Designing a minibinder against a BrnT family toxin

Our target is a bacterial BrnT family toxin, with this sequence: MDIVYSLQGVKFEWNFNKAQINLEKHGVTFEEAAEVFFDPFYQIGDATANNEGREFILGYSLSYRLLLVVVLEKSQRNRIISARPATRQEKKLYEQY

The minibinder we start from is this: MAKMSRERALEAAEWSLRLAARGGYNRRSMEYLIEELRAHGLHDHAERLRRALDEVIERRRRQ

In silico complex, binder last:
């Protein structure tokens, strides 16, 4: 049940059921989450959990919502694990950079 | 010496102006971009971005 999604020539992938749970929980589709990779000033950091390498991407979607997107580290296709709107503290961090 | 290509700087400037119009910004990155635009002689873009950045930050202070 993996989805492959292409945006502007870049490929993304995710589990269909996890995308639906994420949409219900956070109001964010993984299609919108993929858009943050095109913010020229997105921020990246470590989000590793349970010995599984993960990174967060903090950036604006094309609909101008600031999102925190978690991806699997070192995947050849950008594998999206979760996505949510940024918190006030994360927005302040983005604004300082 | 500019660290971004001229084309890259222009694309980032256009994106940044659209973000600022929607109330978003990143101060250090946009200030860096202003200097990159100046380094490429893109003074009109640099001035537009400076004004937009100053305006959006001021609006945030009023809220």

Every structure and binding outcome here is computed rather than measured.

We begin with L19I+G24M. Leu19, in the binder's first helix, rests on the target's Tyr60, and Gly24, in the loop that follows, just grazes the same residue. The predicted outcome is a large loss of affinity. The model cannot place this design with confidence, so we have no new contacts to inspect. Isoleucine may fit the ring less well, or the loop may need glycine's flexibility. The starting design remains the current lead.

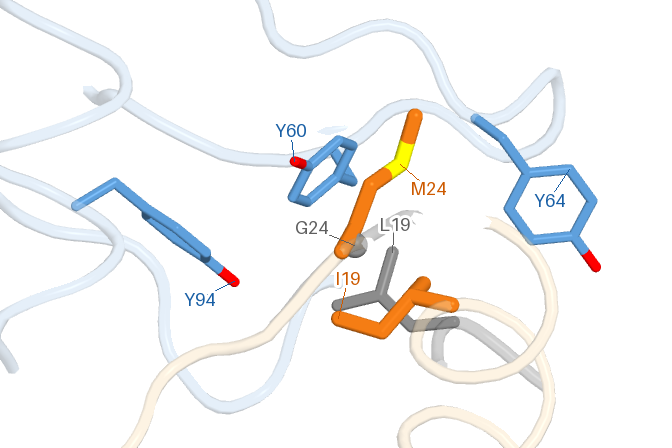
L19I+G24M, with old side chains in gray, new ones in orange, and the target's Tyr60, Tyr64 and Tyr94 in blue. Throughout, dashed lines are the polar contacts of just the one model drawn; the discussion ignores those that don't recur across predictions.

Now take W15Y+R27D. Trp15, in the first helix, lies against the target's Asp39 and Pro40, while Arg27, in the second, forms a backbone-to-backbone hydrogen bond with the target's Glu95. Predicted binding worsens sharply, and no reliable pose emerges. Tyrosine offers less surface than tryptophan, and aspartate brings negative charge near a glutamate, so either could be responsible.

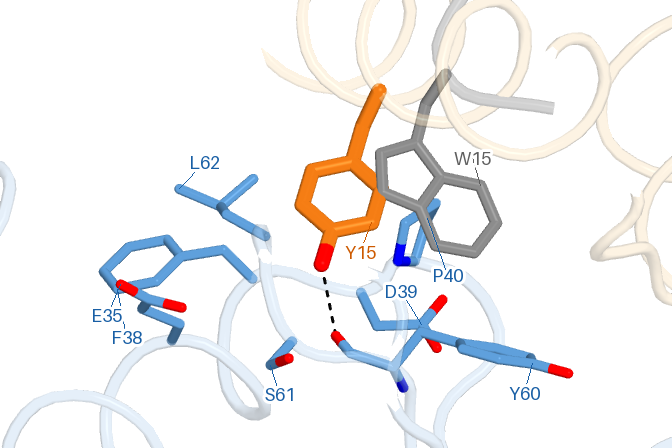
W15Y, with target residues including Asp39, Pro40 and Tyr60.

R22I+R27N replaces two binder arginines: Arg22, which leans on the target's Tyr64 from the first helix, and Arg27, with its backbone bond to the target's Glu95. This design is modelled as a far weaker binder than the current lead, with no dependable placement. Asparagine could in principle keep a backbone bond, so perhaps the length or charge of one arginine matters.

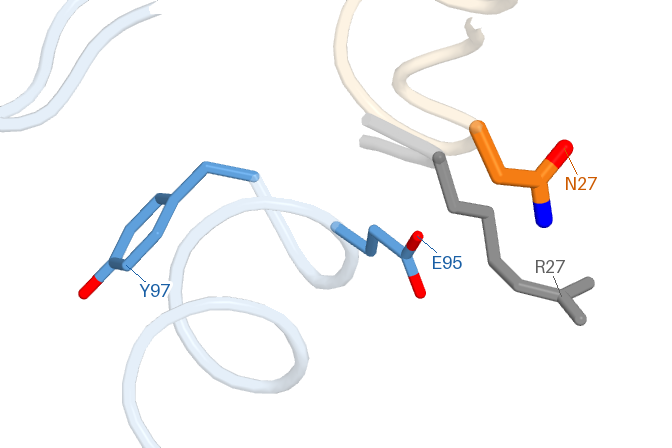
R27N beside the target's Glu95 and Tyr97.

Next is Y25F+R28T. The binder's loop residue Tyr25 touches the target's Glu95 and hydrogen-bonds to it, and Arg28, in the second helix, lies against the target's Tyr97. The prediction is a gain of affinity. Phe25 gives up the hydrogen bond but keeps the packing. Thr28 still touches the target's Tyr97, and adds a backbone-to-backbone bond with it and a hydrogen bond to the backbone of the target's Gln96. A shorter side chain may let the target's tail settle closer, though we cannot divide the credit. Both mutations go forward in the current lead.

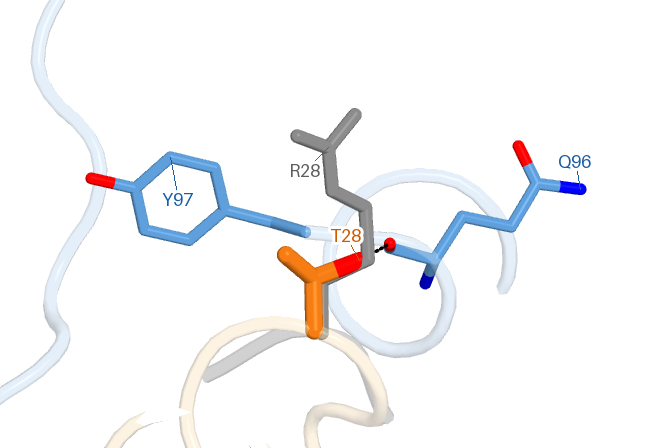
R28T beside the target's Gln96 and Tyr97.

A12K+S16D takes us back to the binder's first helix, where Ala12 sits against the target's Pro40 and Phe41, and Ser16 brushes that same phenylalanine. Computed binding falls steeply, and the pose becomes uncertain. A plausible reason is that two charged groups now face a nonpolar patch, which offers little in return for the water they would shed.

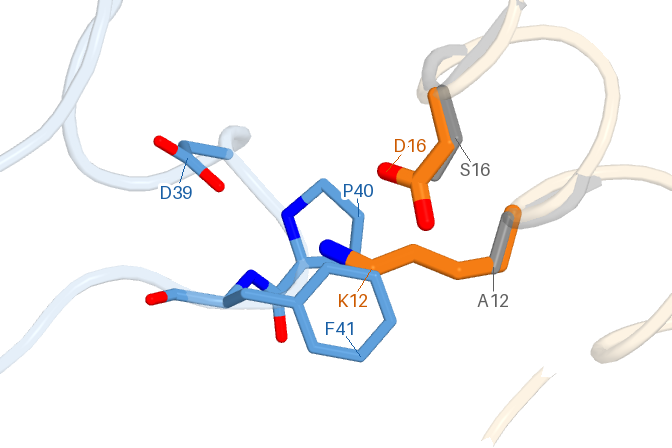
A12K+S16D laid onto the earlier design's pose, by the target's Asp39, Pro40 and Phe41.

A12W+R60Q changes the same alanine on the target's Pro40 and Phe41, along with Arg60, which reaches from the binder's third helix to form a salt bridge with the target's Glu95. This is predicted to be a weaker binder than the current lead. Trp12 keeps both of alanine's contacts, and Gln60 replaces the salt bridge with a hydrogen bond. Elsewhere, the binder's Trp15 picks up the target's Phe41, and the binder's Asn26 trades its hydrogen bond to the target's Tyr94 for bonds to the target backbone at Tyr94 and Tyr97. The lost charge pairing, or a shift to accommodate the big ring, may outweigh those additions.

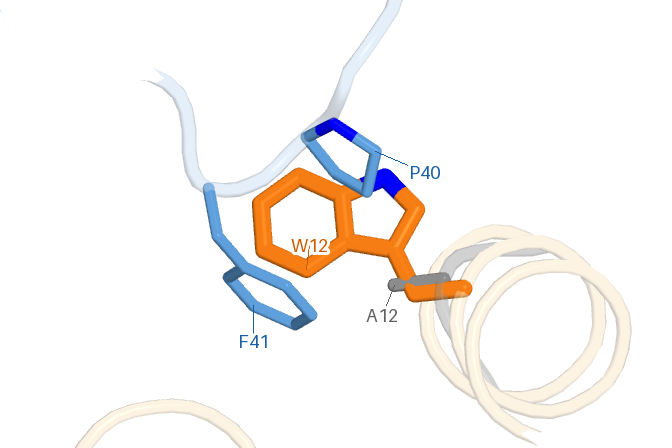
A12W with the target's Pro40 and Phe41.

In A12R+T28S, we again replace the binder's Ala12, on the target's Pro40 and Phe41, together with Thr28, which holds the target's Gln96 and Tyr97. The computed result is a large drop in affinity. Arg12 touches only Pro40, and Ser28 keeps the packing on Tyr97 but loses threonine's hydrogen bonds. The binder's Trp15 and Asn26 rearrange as in the previous design, and its Leu33 leaves the target's Phe41. The grip seems to loosen on both the nonpolar patch and the tail.

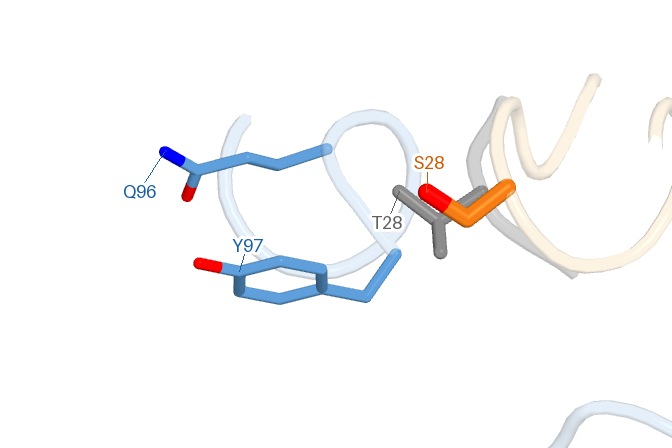
T28S with the target's Gln96 and Tyr97.

Consider W15H+F25Y. In the current lead, Trp15 spans the target's Asp39, Pro40 and Tyr60, and Phe25 rests on the target's Glu95. Binding is predicted to worsen greatly, and there is no trustworthy pose. The starting design docked with tyrosine at position 25, so suspicion falls more on the small, polar histidine, although this pair cannot prove it.

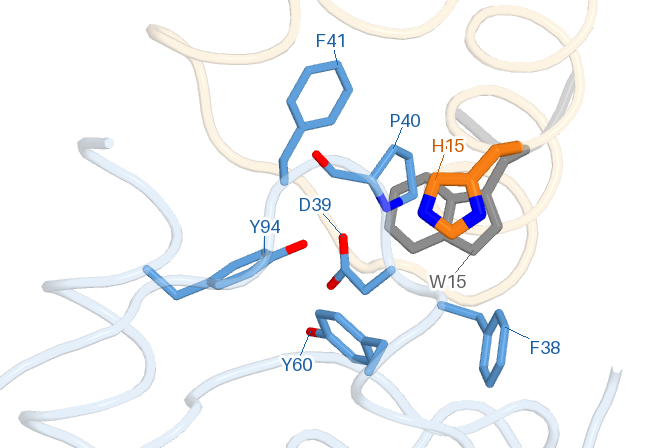
W15H overlaid on the earlier design's pose, among target residues including Asp39, Pro40 and Tyr60.

G24A+L33R alters the loop glycine that skims the target's Tyr60 and the second-helix leucine that meets the target's Phe41. The design comes out as a much weaker binder in the prediction, without a clear docking position. Arginine is probably a poor substitute in that greasy contact, and even a methyl group might strain the loop.

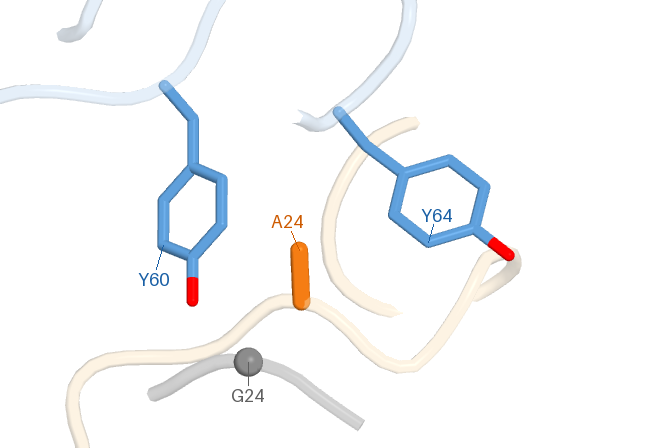
G24A near the target's Tyr60 and Tyr64.

With R22F+F25Y, we change the binder's Arg22, on the target's Tyr64, and its Phe25, on the target's Glu95. The expected outcome is a loss of affinity. Both new rings keep those partners, so the contacts do not explain the loss. Notice, though, that Tyr25 does not recover the hydrogen bond it made at the start.

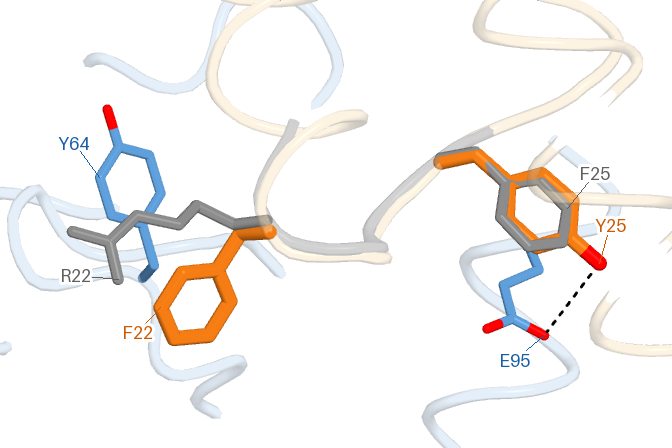
R22F+F25Y with the target's Tyr64 and Glu95.

Now for F25Y+R27Y. The binder's Phe25 touches the target's Glu95, and the backbone of its Arg27 bonds to the target backbone at Glu95 and Tyr97. Modelled binding deteriorates badly, leaving no convincing complex. Tyr25 was compatible with docking in the previous design, so we might suspect that a ring at position 27 disturbs the backbone pairing.

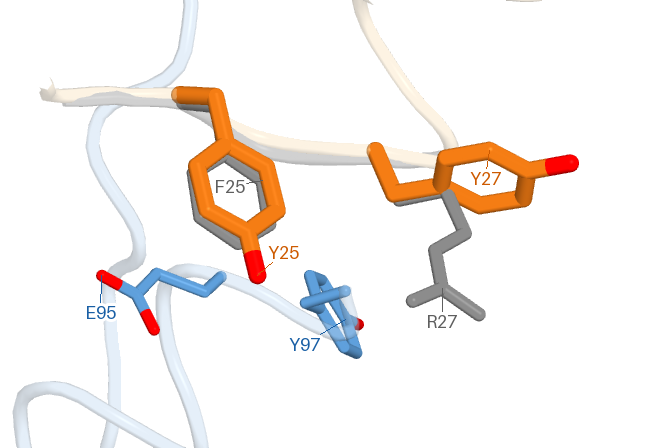
F25Y+R27Y with the target's Glu95 and Tyr97.

T28L+S29N changes neighbors in the binder's second helix. Thr28 bonds to the backbone of the target's Gln96 and touches its Tyr97, Ser29 touches the target's Phe41, and both make backbone bonds with that Tyr97. This design is predicted to be a far stronger binder than the current lead. Leu28 loses the bond to Gln96 but packs against both Gln96 and Tyr97. Asn29 keeps Phe41 and adds packing on Tyr97, and the backbone bonds to Tyr97 survive. Together, the larger side chains seem to fill the space around the target's tail more fully. Both join Phe25 in what is now the current lead.

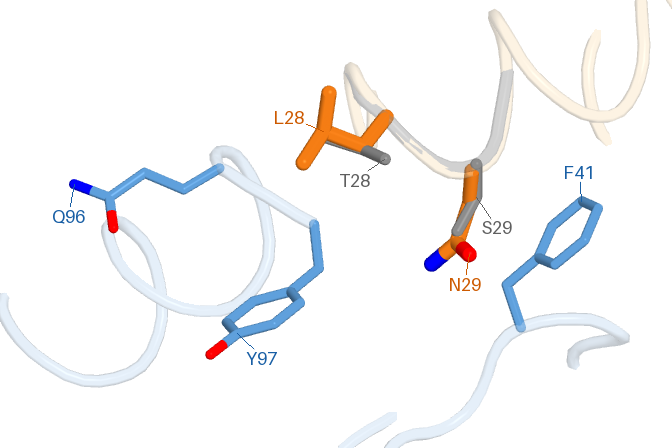
T28L+S29N with the target's Phe41, Gln96 and Tyr97.

L19K+F25R replaces the binder's Leu19, against the target's Tyr60, and its Phe25, against the target's Glu95. We get a large predicted loss of affinity and no settled pose. You might expect arginine to pair with the glutamate, but a nearby opposite charge does not guarantee a salt bridge. One or both sites probably depend on nonpolar packing.

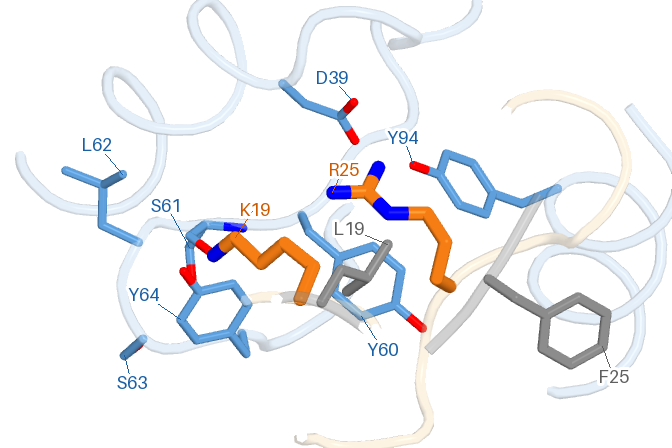
L19K+F25R laid onto the earlier design's pose, with target residues including Tyr60, Tyr64 and Tyr94.

In W15Y+R60E, the binder's Trp15 starts out covering the target's Asp39, Pro40 and Tyr60, and its Arg60 pairs with the target's Glu95 while lying near the target's like-charged Lys91. Predicted binding worsens severely, and the binder cannot be reliably placed. Glutamate might suit the lysine, but it would turn the salt bridge into a repulsion. The smaller ring at position 15 may cost something too.

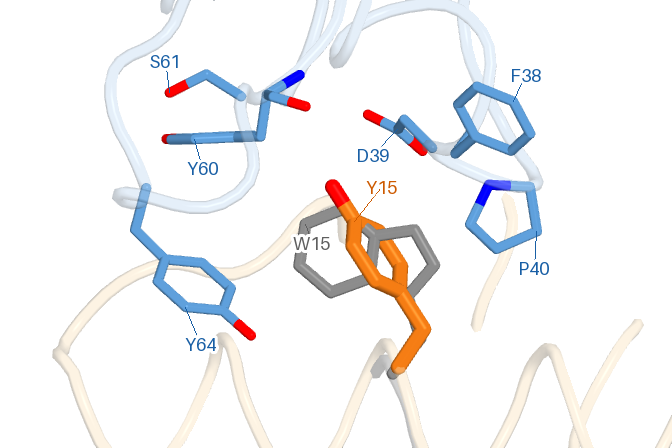
W15Y overlaid on the earlier design's pose, near target residues including Asp39, Pro40 and Tyr60.

L28F+R60G changes the binder's Leu28, packed against the target's Gln96 and Tyr97, and the arginine that bridges to the target's Glu95. Compared with the current lead, this is computed to be a much poorer binder. Phe28 keeps Tyr97 but loses Gln96, and Gly60 makes no lasting contact. The binder's Trp15 and Asn26 gain packing on the target's Phe41 and Tyr97, respectively, which apparently does not compensate. Glycine may also destabilize the third helix.

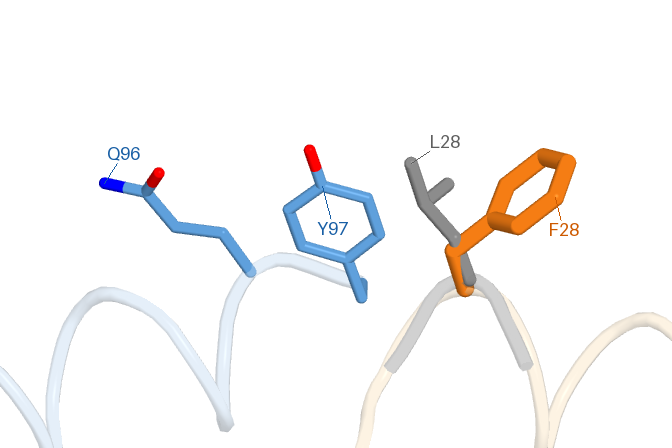
L28F beside the target's Gln96 and Tyr97.

Next comes R22L+N26E. The binder's Arg22 lies on the target's Tyr64, and its loop residue Asn26 nestles against the target's Phe41 and Tyr94, hydrogen-bonding to the latter. The prediction is a steep loss of affinity, with the pose unresolved. Glutamate is longer and charged, and cannot donate a side-chain hydrogen bond, so it may suit this aromatic niche poorly. Leu22 could contribute as well.

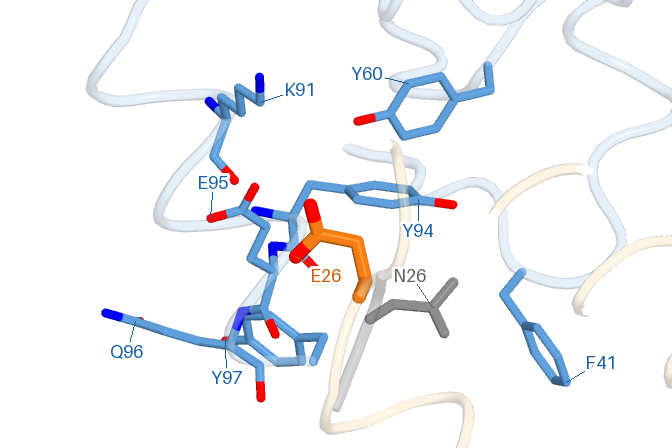
N26E laid onto the earlier design's pose, among target residues including Phe41, Tyr94 and Glu95.

A12L+L19H acts on the binder's first helix, where Ala12 meets the target's Pro40 and Phe41, and Leu19 meets the target's Tyr60. Computed binding gets much worse, and no credible pose appears. The bulkier tryptophan still docked at position 12, so leucine's size alone is an unlikely explanation. Polar histidine may be a poor replacement against Tyr60.

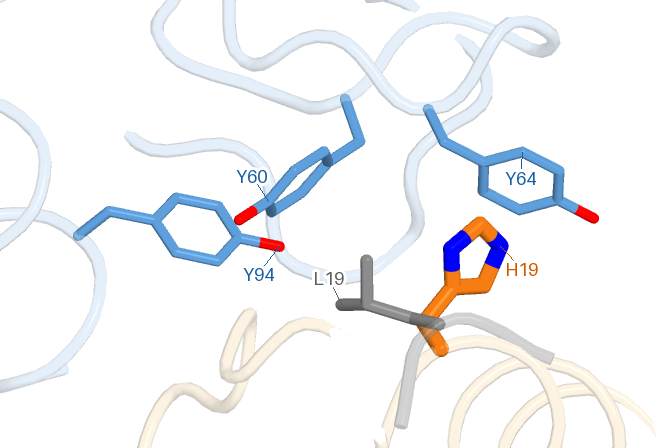
L19H with the target's Tyr60, Tyr64 and Tyr94.

R22S+L28F replaces the binder's Arg22, on the target's Tyr64, and its Leu28, on the target's Gln96 and Tyr97. This is modelled as a far weaker binder than the current lead. Ser22 still reaches Tyr64, presumably with less surface, and Phe28 again holds Tyr97 but lets go of Gln96. That repetition suggests the flat ring fits the tail less well than branched leucine, although L28F never appears alone.

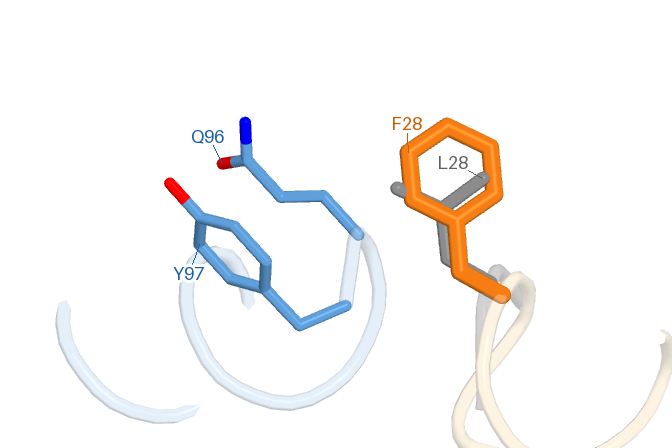
L28F with the target's Gln96 and Tyr97.

Then we have A12E+R27T. The binder's Ala12 sits on the target's Pro40 and Phe41, and its Arg27 pairs through the backbone with the target's Glu95 and Tyr97. The predicted outcome is a large loss of affinity, with no secure placement. Charge on the nonpolar patch is one possible cause. Another is that threonine, which branches close to the backbone, distorts the start of the second helix.

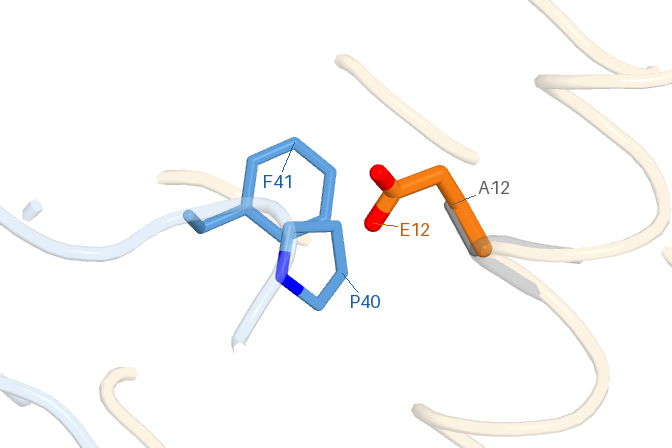
A12E overlaid on the earlier design's pose, by the target's Pro40 and Phe41.

The best design overall therefore carries Y25F+R28L+S29N relative to the start, and is predicted to bind far better, with a confidently modelled interface. Here is its sequence: MAKMSRERALEAAEWSLRLAARGGFNRLNMEYLIEELRAHGLHDHAERLRRALDEVIERRRRQ

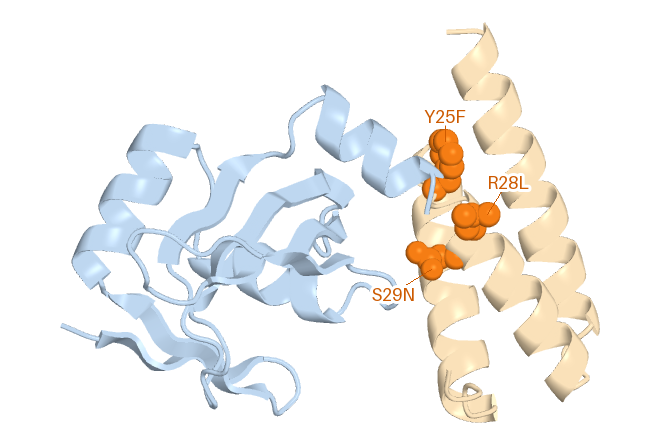
The whole final complex, with the target pale blue, the binder pale orange, and side chains that differ from the start as orange spheres.

So what does this target want? Because the mutations come in pairs, our reading of each position is an inference. The predictions favor a binder whose loop and second helix fit closely around the target's tail, from Tyr94 to Tyr97. On the binder, that means nonpolar phenylalanine at 25, branched leucine at 28 reaching the target's Gln96 and Tyr97, and compact, neutral asparagines at 26 and 29 against the target's Phe41. They also favor keeping the binder's Arg27, although its backbone contacts do not explain why.

Along the binder's first helix, the predictions favor alanine at 12 on the target's Pro40 and Phe41, a broad tryptophan at 15 and leucine at 19 on the target's Tyr60, and a long arginine at 22 on the target's Tyr64. The binder's Arg18 also touches and hydrogen-bonds to Tyr64, but is never varied. Elsewhere, they favor a flexible glycine at 24, leucine at 33 on the target's Phe41, and arginine at 60 for the salt bridge to the target's Glu95. They argue against new charges facing the target's Pro40, Phe41 or Tyr60, a smaller ring at binder position 15, and serine or phenylalanine at binder position 28.